# Side-chain swaps in a minibinder against a DUF4102 protein

The target is a bacterial DUF4102 domain-containing protein.

Target sequence: MRKVINGKTYRTHTAQLIVTLPSPFPKTDNKWHETRLYRNQRGAYFLAGEGGASSRWAKITPSGAIAGEGIEPISKDEALAYAKYAGLSLNRFARAGFEPVEGH

Starting binder sequence: SKEAIDAIAQVMEENIMQFIRLLAKKEIPPEELIKRRIKKFRKDLSKHVKDEKLVEEAIRAFEQILEIIAS

Structure prediction before any mutation:
């Protein structure tokens, strides 16, 4: 994936993959997404991903939202926060924290 | 229920992403931001989940996640 944003080029195939963000939804759900954090050779951080019509990557059309893909440049501080979030294995924490405790 | 757990997952993910953007702006002290975001998360979640025990469990998990992200 490649995009020019504010005169700067972002390319996933030449960037370093740092982490993949957790997605709590299966691919069959419109909320599904696959989002990855990258750092390019110039030290710029960006998110790149794809997802369903109810995801952050949805394409907004005049007739509604559809599945889409994109690139979002982010600050170093945002990138650090995303890395900490991804390091929590959040599917385990989020889902495990909500499941009833069955000690019986 | 599966519906309640899915709603919690969606609302939590949205609120974590909003928190990350606000945290990175460094305009509000992290401790104060966490308190504000917990209040918003409870409000958003209560629209979808009636089980108060499950809501409280979700809020505890959300707070722990935000504290680690902000550390």
């Amino acid at each position: 994936m490649r995009k020019v944003i504010n005169g700067k080029t972002y390319r996933t195939h030449t960037a370093q993959l740092i982490v993949t963000l957790p997605s709590p939804f299966p691919k069959t759900d419109n909320k599904w997404h696959e989002t990855r954090l990258y750092r390019n050779q110039r030290g710029a951080y960006f998110l790149a991903g794809e997802g369903g019509a109810s995801s952050r990557w949805a394409k907004i059309t005049p007739s509604g939202a559809i599945a889409g893909e994109g690139i979002e440049p982010i600050s170093k501080d945002e990138a650090l926060a995303y890395a900490k979030y991804a390091g929590l294995s959040l599917n385990r924490f989020a889902r495990a924290g909500f499941e009833p405790v069955e000690g019986h | 229920s599966k519906e309640a757990i899915d709603a919690i997952a969606q609302v939590m993910e949205e609120n974590i992403m909003q928190f990350i953007r606000l945290l990175a702006k460094k305009e509000i002290p992290p401790e104060e931001l966490i308190k504000r975001r917990i209040k918003k998360f409870r409000k958003d979640l209560s629209k979808h989940v009636k089980d108060e025990k499950l809501v409280e469990e979700a809020i505890r998990a959300f707070e722990q996640i935000l504290e680690i992200i902000a550390s």

All structures and binding effects described here come from computation, not experiment.

## Mutant 1

Swapping binder isoleucine 20 to tyrosine, glutamate 57 to histidine and isoleucine 69 to tryptophan is predicted to be very harmful. In the starting design, which remains the parent, both isoleucines rest against target Ala81. Larger rings may not fit there, but the mutant cannot be placed reliably.

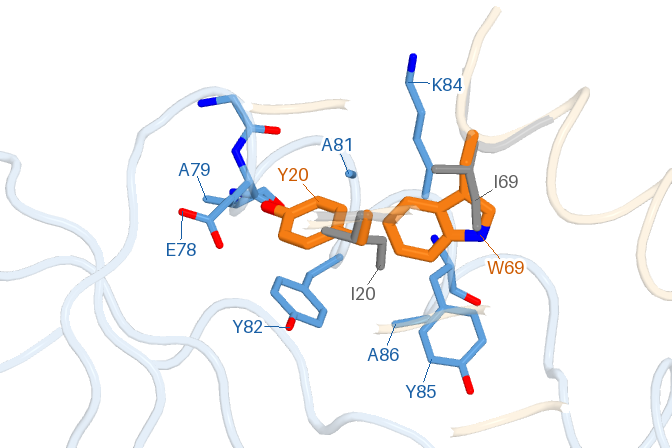
Isoleucine 20 to tyrosine and isoleucine 69 to tryptophan (old gray, new orange), overlaid on the parent's pose near target Ala81, Tyr82 and Tyr85 (blue). Here and below, any dashes link polar atoms that lie close in one sampled model; a bond that most other predictions lack is treated as absent in the text.

## Mutant 2

With glutamate 57 to methionine, isoleucine 68 to tyrosine and isoleucine 69 to glutamate, the modelled interface deteriorates sharply. The parent's Ile68 meets target Leu88, and its Ile69 meets target Ala81 and Tyr85. Burying a charge there could be costly, although no dependable pose emerges and no swap is isolated.

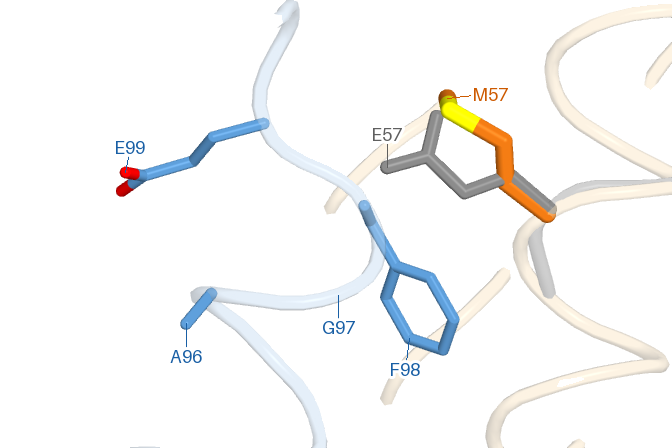
Glutamate 57 to methionine, overlaid on the parent's pose near target Phe98 and Glu99.

## Mutant 3

Isoleucine 65 to threonine is predicted to be harmless. Threonine keeps the contact with target Leu88 and adds Tyr85, while binder Arg21 gains a salt bridge to target Glu72. These bring no net advantage, so the parent stays.

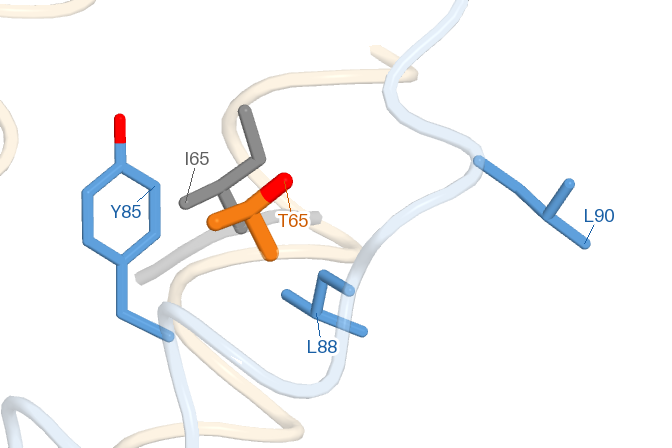
Isoleucine 65 to threonine, with target Tyr85 and Leu88.

## Mutant 4

Arginine 21 to leucine leaves the modelled interface about as good as before. The swap removes a positive charge near target Arg56, but leucine only grazes target Glu78. That apparent repulsion may cost the parent little.

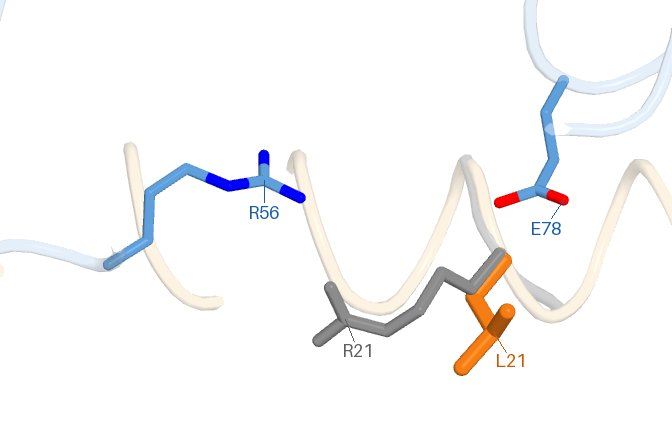
Arginine 21 to leucine, with target Arg56 and Glu78.

## Mutant 5

Glutamate 57 to tyrosine is predicted to be harmless, without benefit. Neither side chain at this third-helix position touches the target consistently.

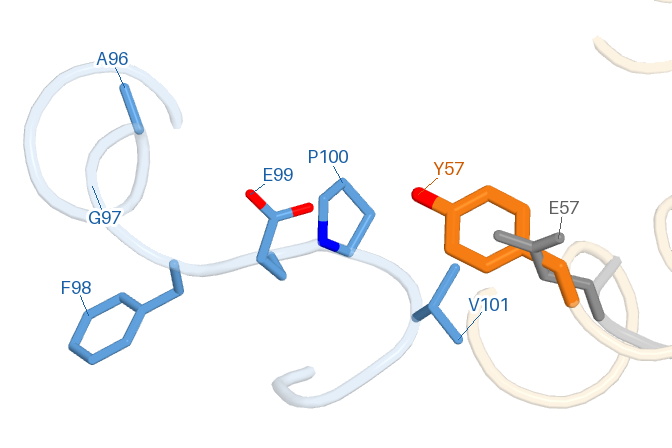
Glutamate 57 to tyrosine, with target Phe98, Glu99 and Pro100.

## Mutant 6

Together, arginine 21 to tyrosine, alanine 24 to valine and serine 71 to glycine make little predicted difference. Tyr21 finds no lasting partner, Val24 keeps target Glu78 but loses Asp77, and Gly71 gives up a backbone hydrogen bond to target Lys84. The binder shifts, and a new hydrogen bond from its Gln10 to the backbone of target Pro24 may compensate.

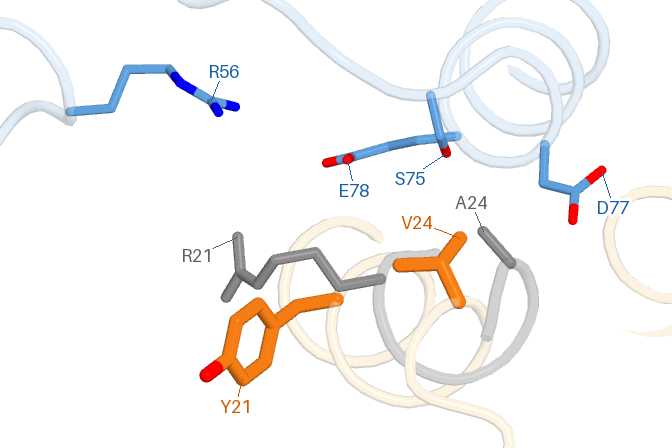
Alanine 24 to valine and arginine 21 to tyrosine, with target Arg56, Asp77 and Glu78.

## Mutant 7

Serine 71 to tryptophan is predicted to be harmful. The binder's last residue now merely brushes target Lys84, and its Ile65 leaves target Leu88. Since glycine also loses the Lys84 hydrogen bond in a mutant without net penalty, bulk may be the problem.

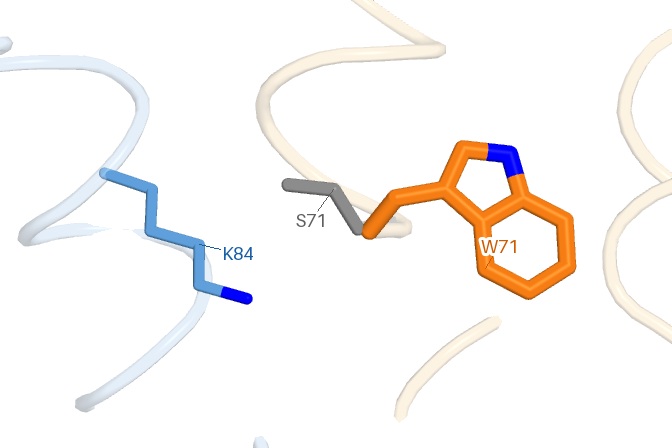
Serine 71 to tryptophan, with target Lys84.

## Mutant 8

The modelled interface holds level with glutamate 13 to tyrosine. Tyrosine preserves the contact with target Pro24 and the hydrogen bond to His33, and also reaches Phe25 and Tyr85. Losses elsewhere, including binder Ala9 against target Pro24, may cancel the gains.

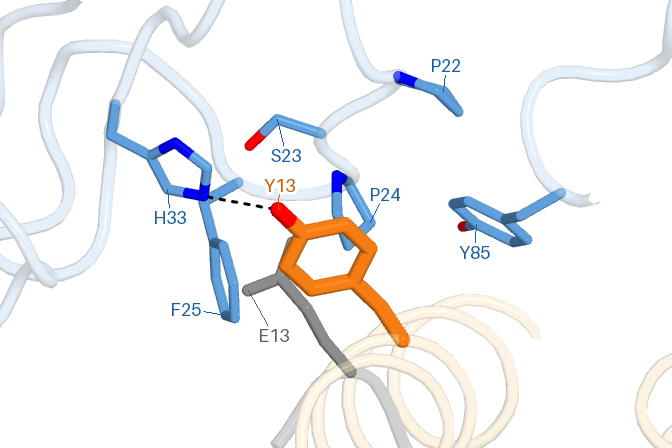
Glutamate 13 to tyrosine, with target Pro24, Phe25, His33 and Tyr85.

## Mutant 9

Combining glutamine 10 to asparagine, alanine 58 to glutamate and isoleucine 69 to valine is predicted to be harmful. The shorter Asn10 and Val69 keep their partners, and position 58 still has none. However, binder Ile65 and Ile68 lose target Leu88, and binder Ile20 loses target Glu78, suggesting a looser fit.

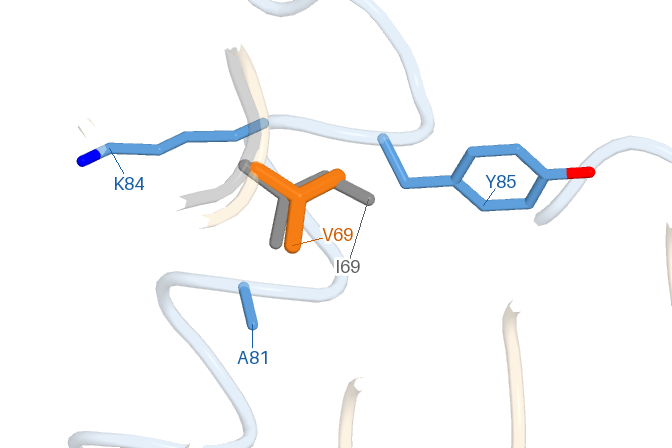
Isoleucine 69 to valine, with target Ala81, Lys84 and Tyr85.

## Mutant 10

After swapping arginine 21 to glutamate, the modelled interface deteriorates. A positive charge near target Arg56 becomes a negative charge near target Glu78. Because uncharged leucine is tolerated, the new repulsion is a plausible cause.

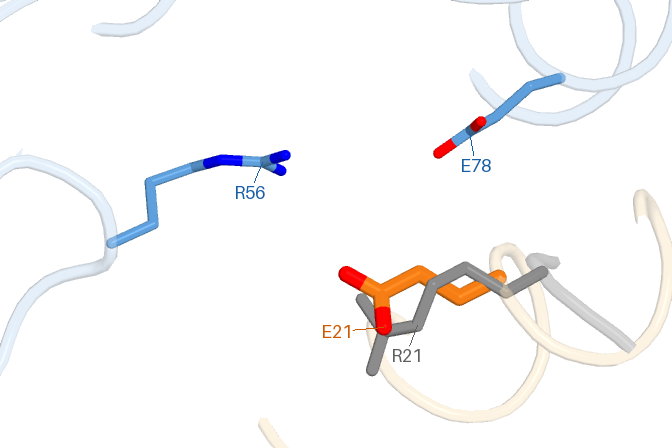
Arginine 21 to glutamate, with target Arg56 and Glu78.

## Mutant 11

Isoleucine 20 to valine, isoleucine 69 to valine and serine 71 to histidine are jointly predicted to be very harmful. All three positions retain their partners, so the contacts do not explain the drop. The smaller valines might fill the space around target Ala81 less snugly.

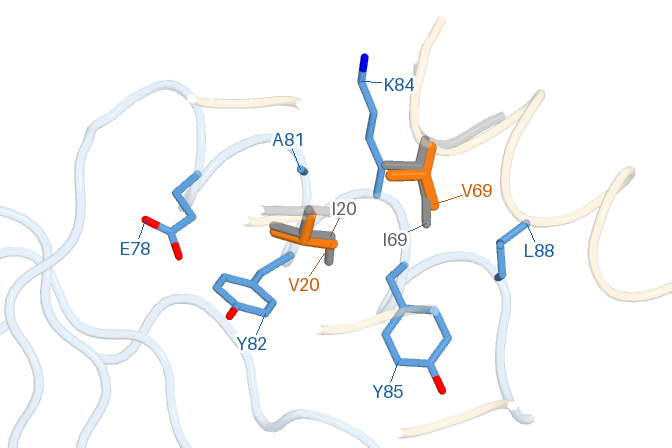
Isoleucines 20 and 69 to valine, with target Ala81, Tyr82 and Tyr85.

## Mutant 12

With isoleucine 20 to phenylalanine alone, the modelled interface deteriorates severely. The ring keeps target Ala81 and Tyr82 but trades Glu78 for Tyr85, while binder Met17 loses target Tyr82. This site appears to need a particular shape as well as a hydrophobic side chain.

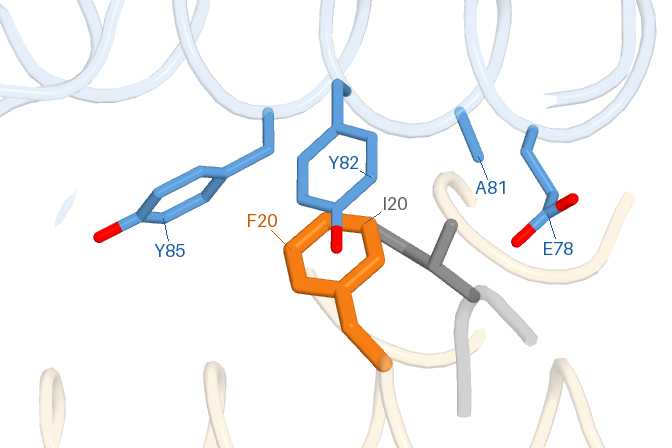
Isoleucine 20 to phenylalanine, with target Glu78, Ala81, Tyr82 and Tyr85.

## Mutant 13

Swapping glutamate 13 to methionine, isoleucine 16 to valine and isoleucine 68 to leucine is predicted to be strongly harmful. Val16 and Leu68 keep their partners. Met13 reaches target Leu21, Pro22 and Tyr85 but lacks the hydrogen bond to His33 that both glutamate and tyrosine supply. That loss may matter, though it is not tested alone.

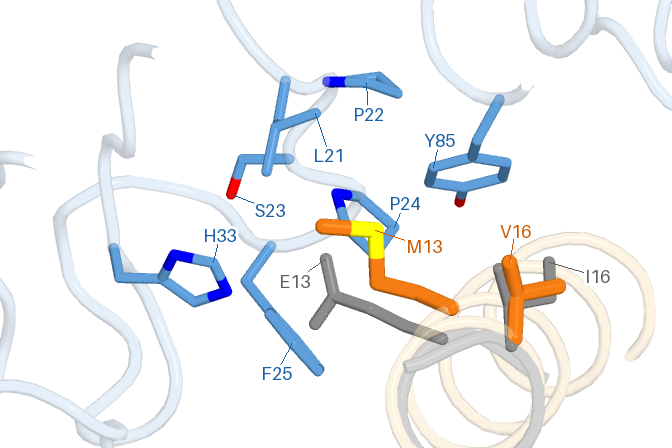
Glutamate 13 to methionine and isoleucine 16 to valine, with target Pro24, His33 and Tyr85.

## Mutant 14

Alanine 58 to isoleucine makes the modelled interface deteriorate greatly. Neither residue steadily touches the target, yet the pose shifts and binder Ile68 loses target Leu88. The added bulk may act indirectly, by disturbing how the third helix sits.

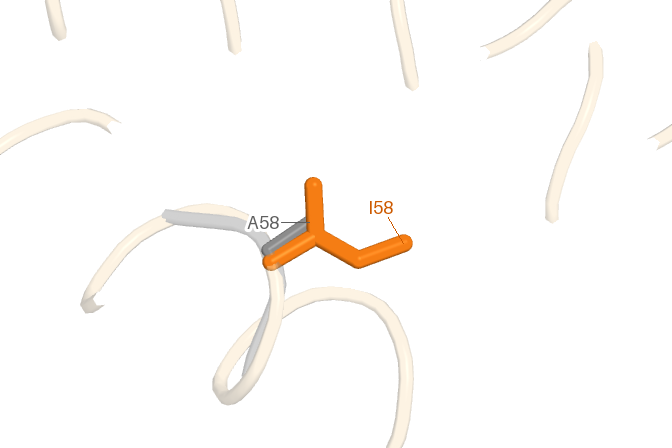
Alanine 58 to isoleucine, with the parent overlaid on the new pose and no target residue close enough to draw.

## Mutant 15

Methionine 17 to tryptophan is predicted to be very helpful, and this mutant becomes the parent. Methionine lies against target Tyr82 and Tyr85, whereas tryptophan spans His33, Arg56 and Tyr82. Its broad indole ring probably suits the flat faces of those aromatic and guanidinium groups.

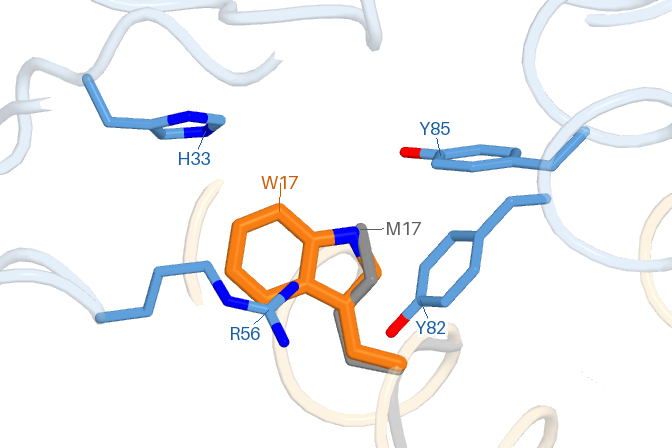
Methionine 17 to tryptophan, with target His33, Arg56, Tyr82 and Tyr85.

## Mutant 16

With glutamine 10 to tyrosine, arginine 37 to phenylalanine and glutamate 57 to lysine, the modelled interface improves, and all three swaps join the parent. Tyr10 retains target Phe25 and Lys31 and adds a hydrogen bond to the backbone of Ser54. Binder positions 37 and 57 have no stable target contacts before or after, making Tyr10 a plausible but unproven contributor.

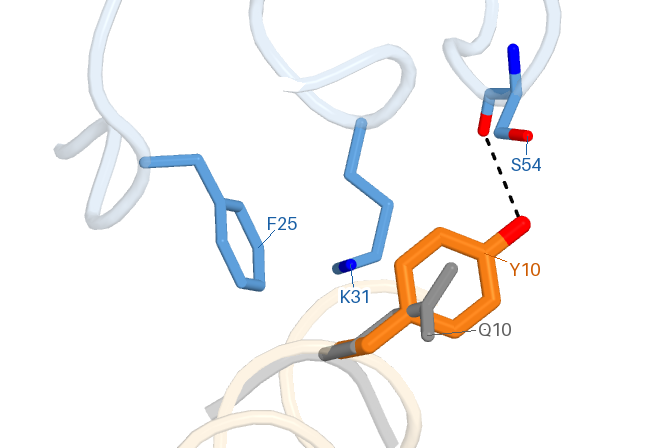
Glutamine 10 to tyrosine, with target Phe25, Lys31 and Ser54.

## Mutant 17

Leucine 22 to isoleucine, alanine 61 to glutamine and isoleucine 65 to threonine are together predicted to be harmless, but are not kept. Positions 22 and 61 stay out of regular contact, and Thr65 meets target Tyr85 as the parent's isoleucine does.

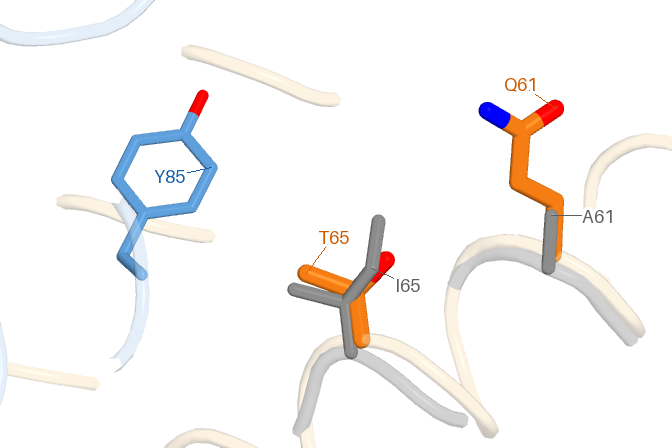
Isoleucine 65 to threonine and alanine 61 to glutamine, with target Tyr85.

## Mutant 18

Glutamate 31 to lysine leaves the modelled interface essentially unchanged, and the parent stands. Neither residue at this second-helix position engages the target steadily, which probably explains why charge reversal is tolerated.

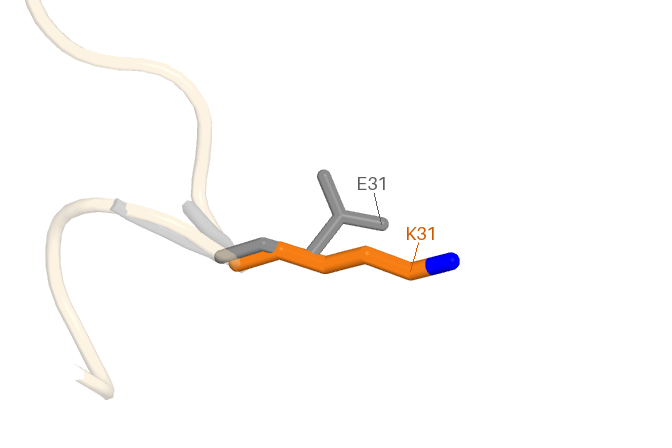
Glutamate 31 to lysine, with no target residue close enough to draw.

## The resulting design

Mutant 16 is the best design overall, with a modelled interface greatly improved over the start. It carries Tyr10, Trp17, Phe37 and Lys57.

Final binder sequence: SKEAIDAIAYVMEENIWQFIRLLAKKEIPPEELIKRFIKKFRKDLSKHVKDEKLVEKAIRAFEQILEIIAS

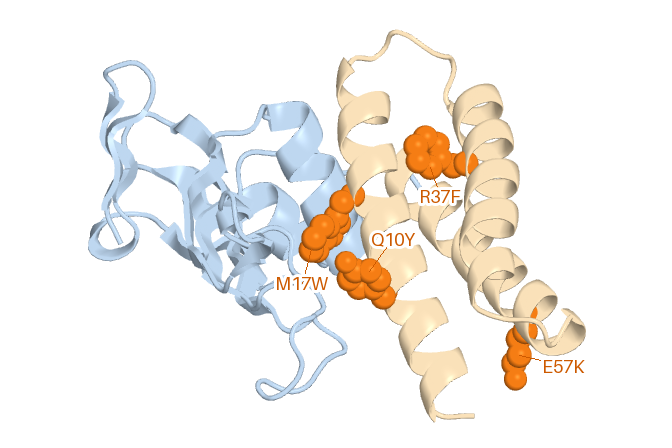
The final complex, with the target pale blue, the binder pale orange and the changed side chains as orange spheres.

## What the predictions favor

The binder's first helix carries most of the interface. The clearest predicted gain comes from tryptophan at position 17, against target His33, Arg56 and Tyr82. Tyrosine at 10, reaching the backbone of target Ser54, is favored as part of a combination. Position 13 appears to want a hydrogen-bond partner for target His33, either glutamate or tyrosine.

Along the target helix bearing Ala81 and Tyr85, the predictions favor keeping binder isoleucines 16, 20, 68 and 69, although only position 20 is tested alone. Binder Lys26 adds a salt bridge to target Asp77, and binder position 65 accepts isoleucine or threonine.

The predictions argue against phenylalanine at binder position 20, glutamate at 21, tryptophan at 71 and isoleucine in place of Ala58. Less directly, they also disfavor shortening, enlarging or charging binder Ile69.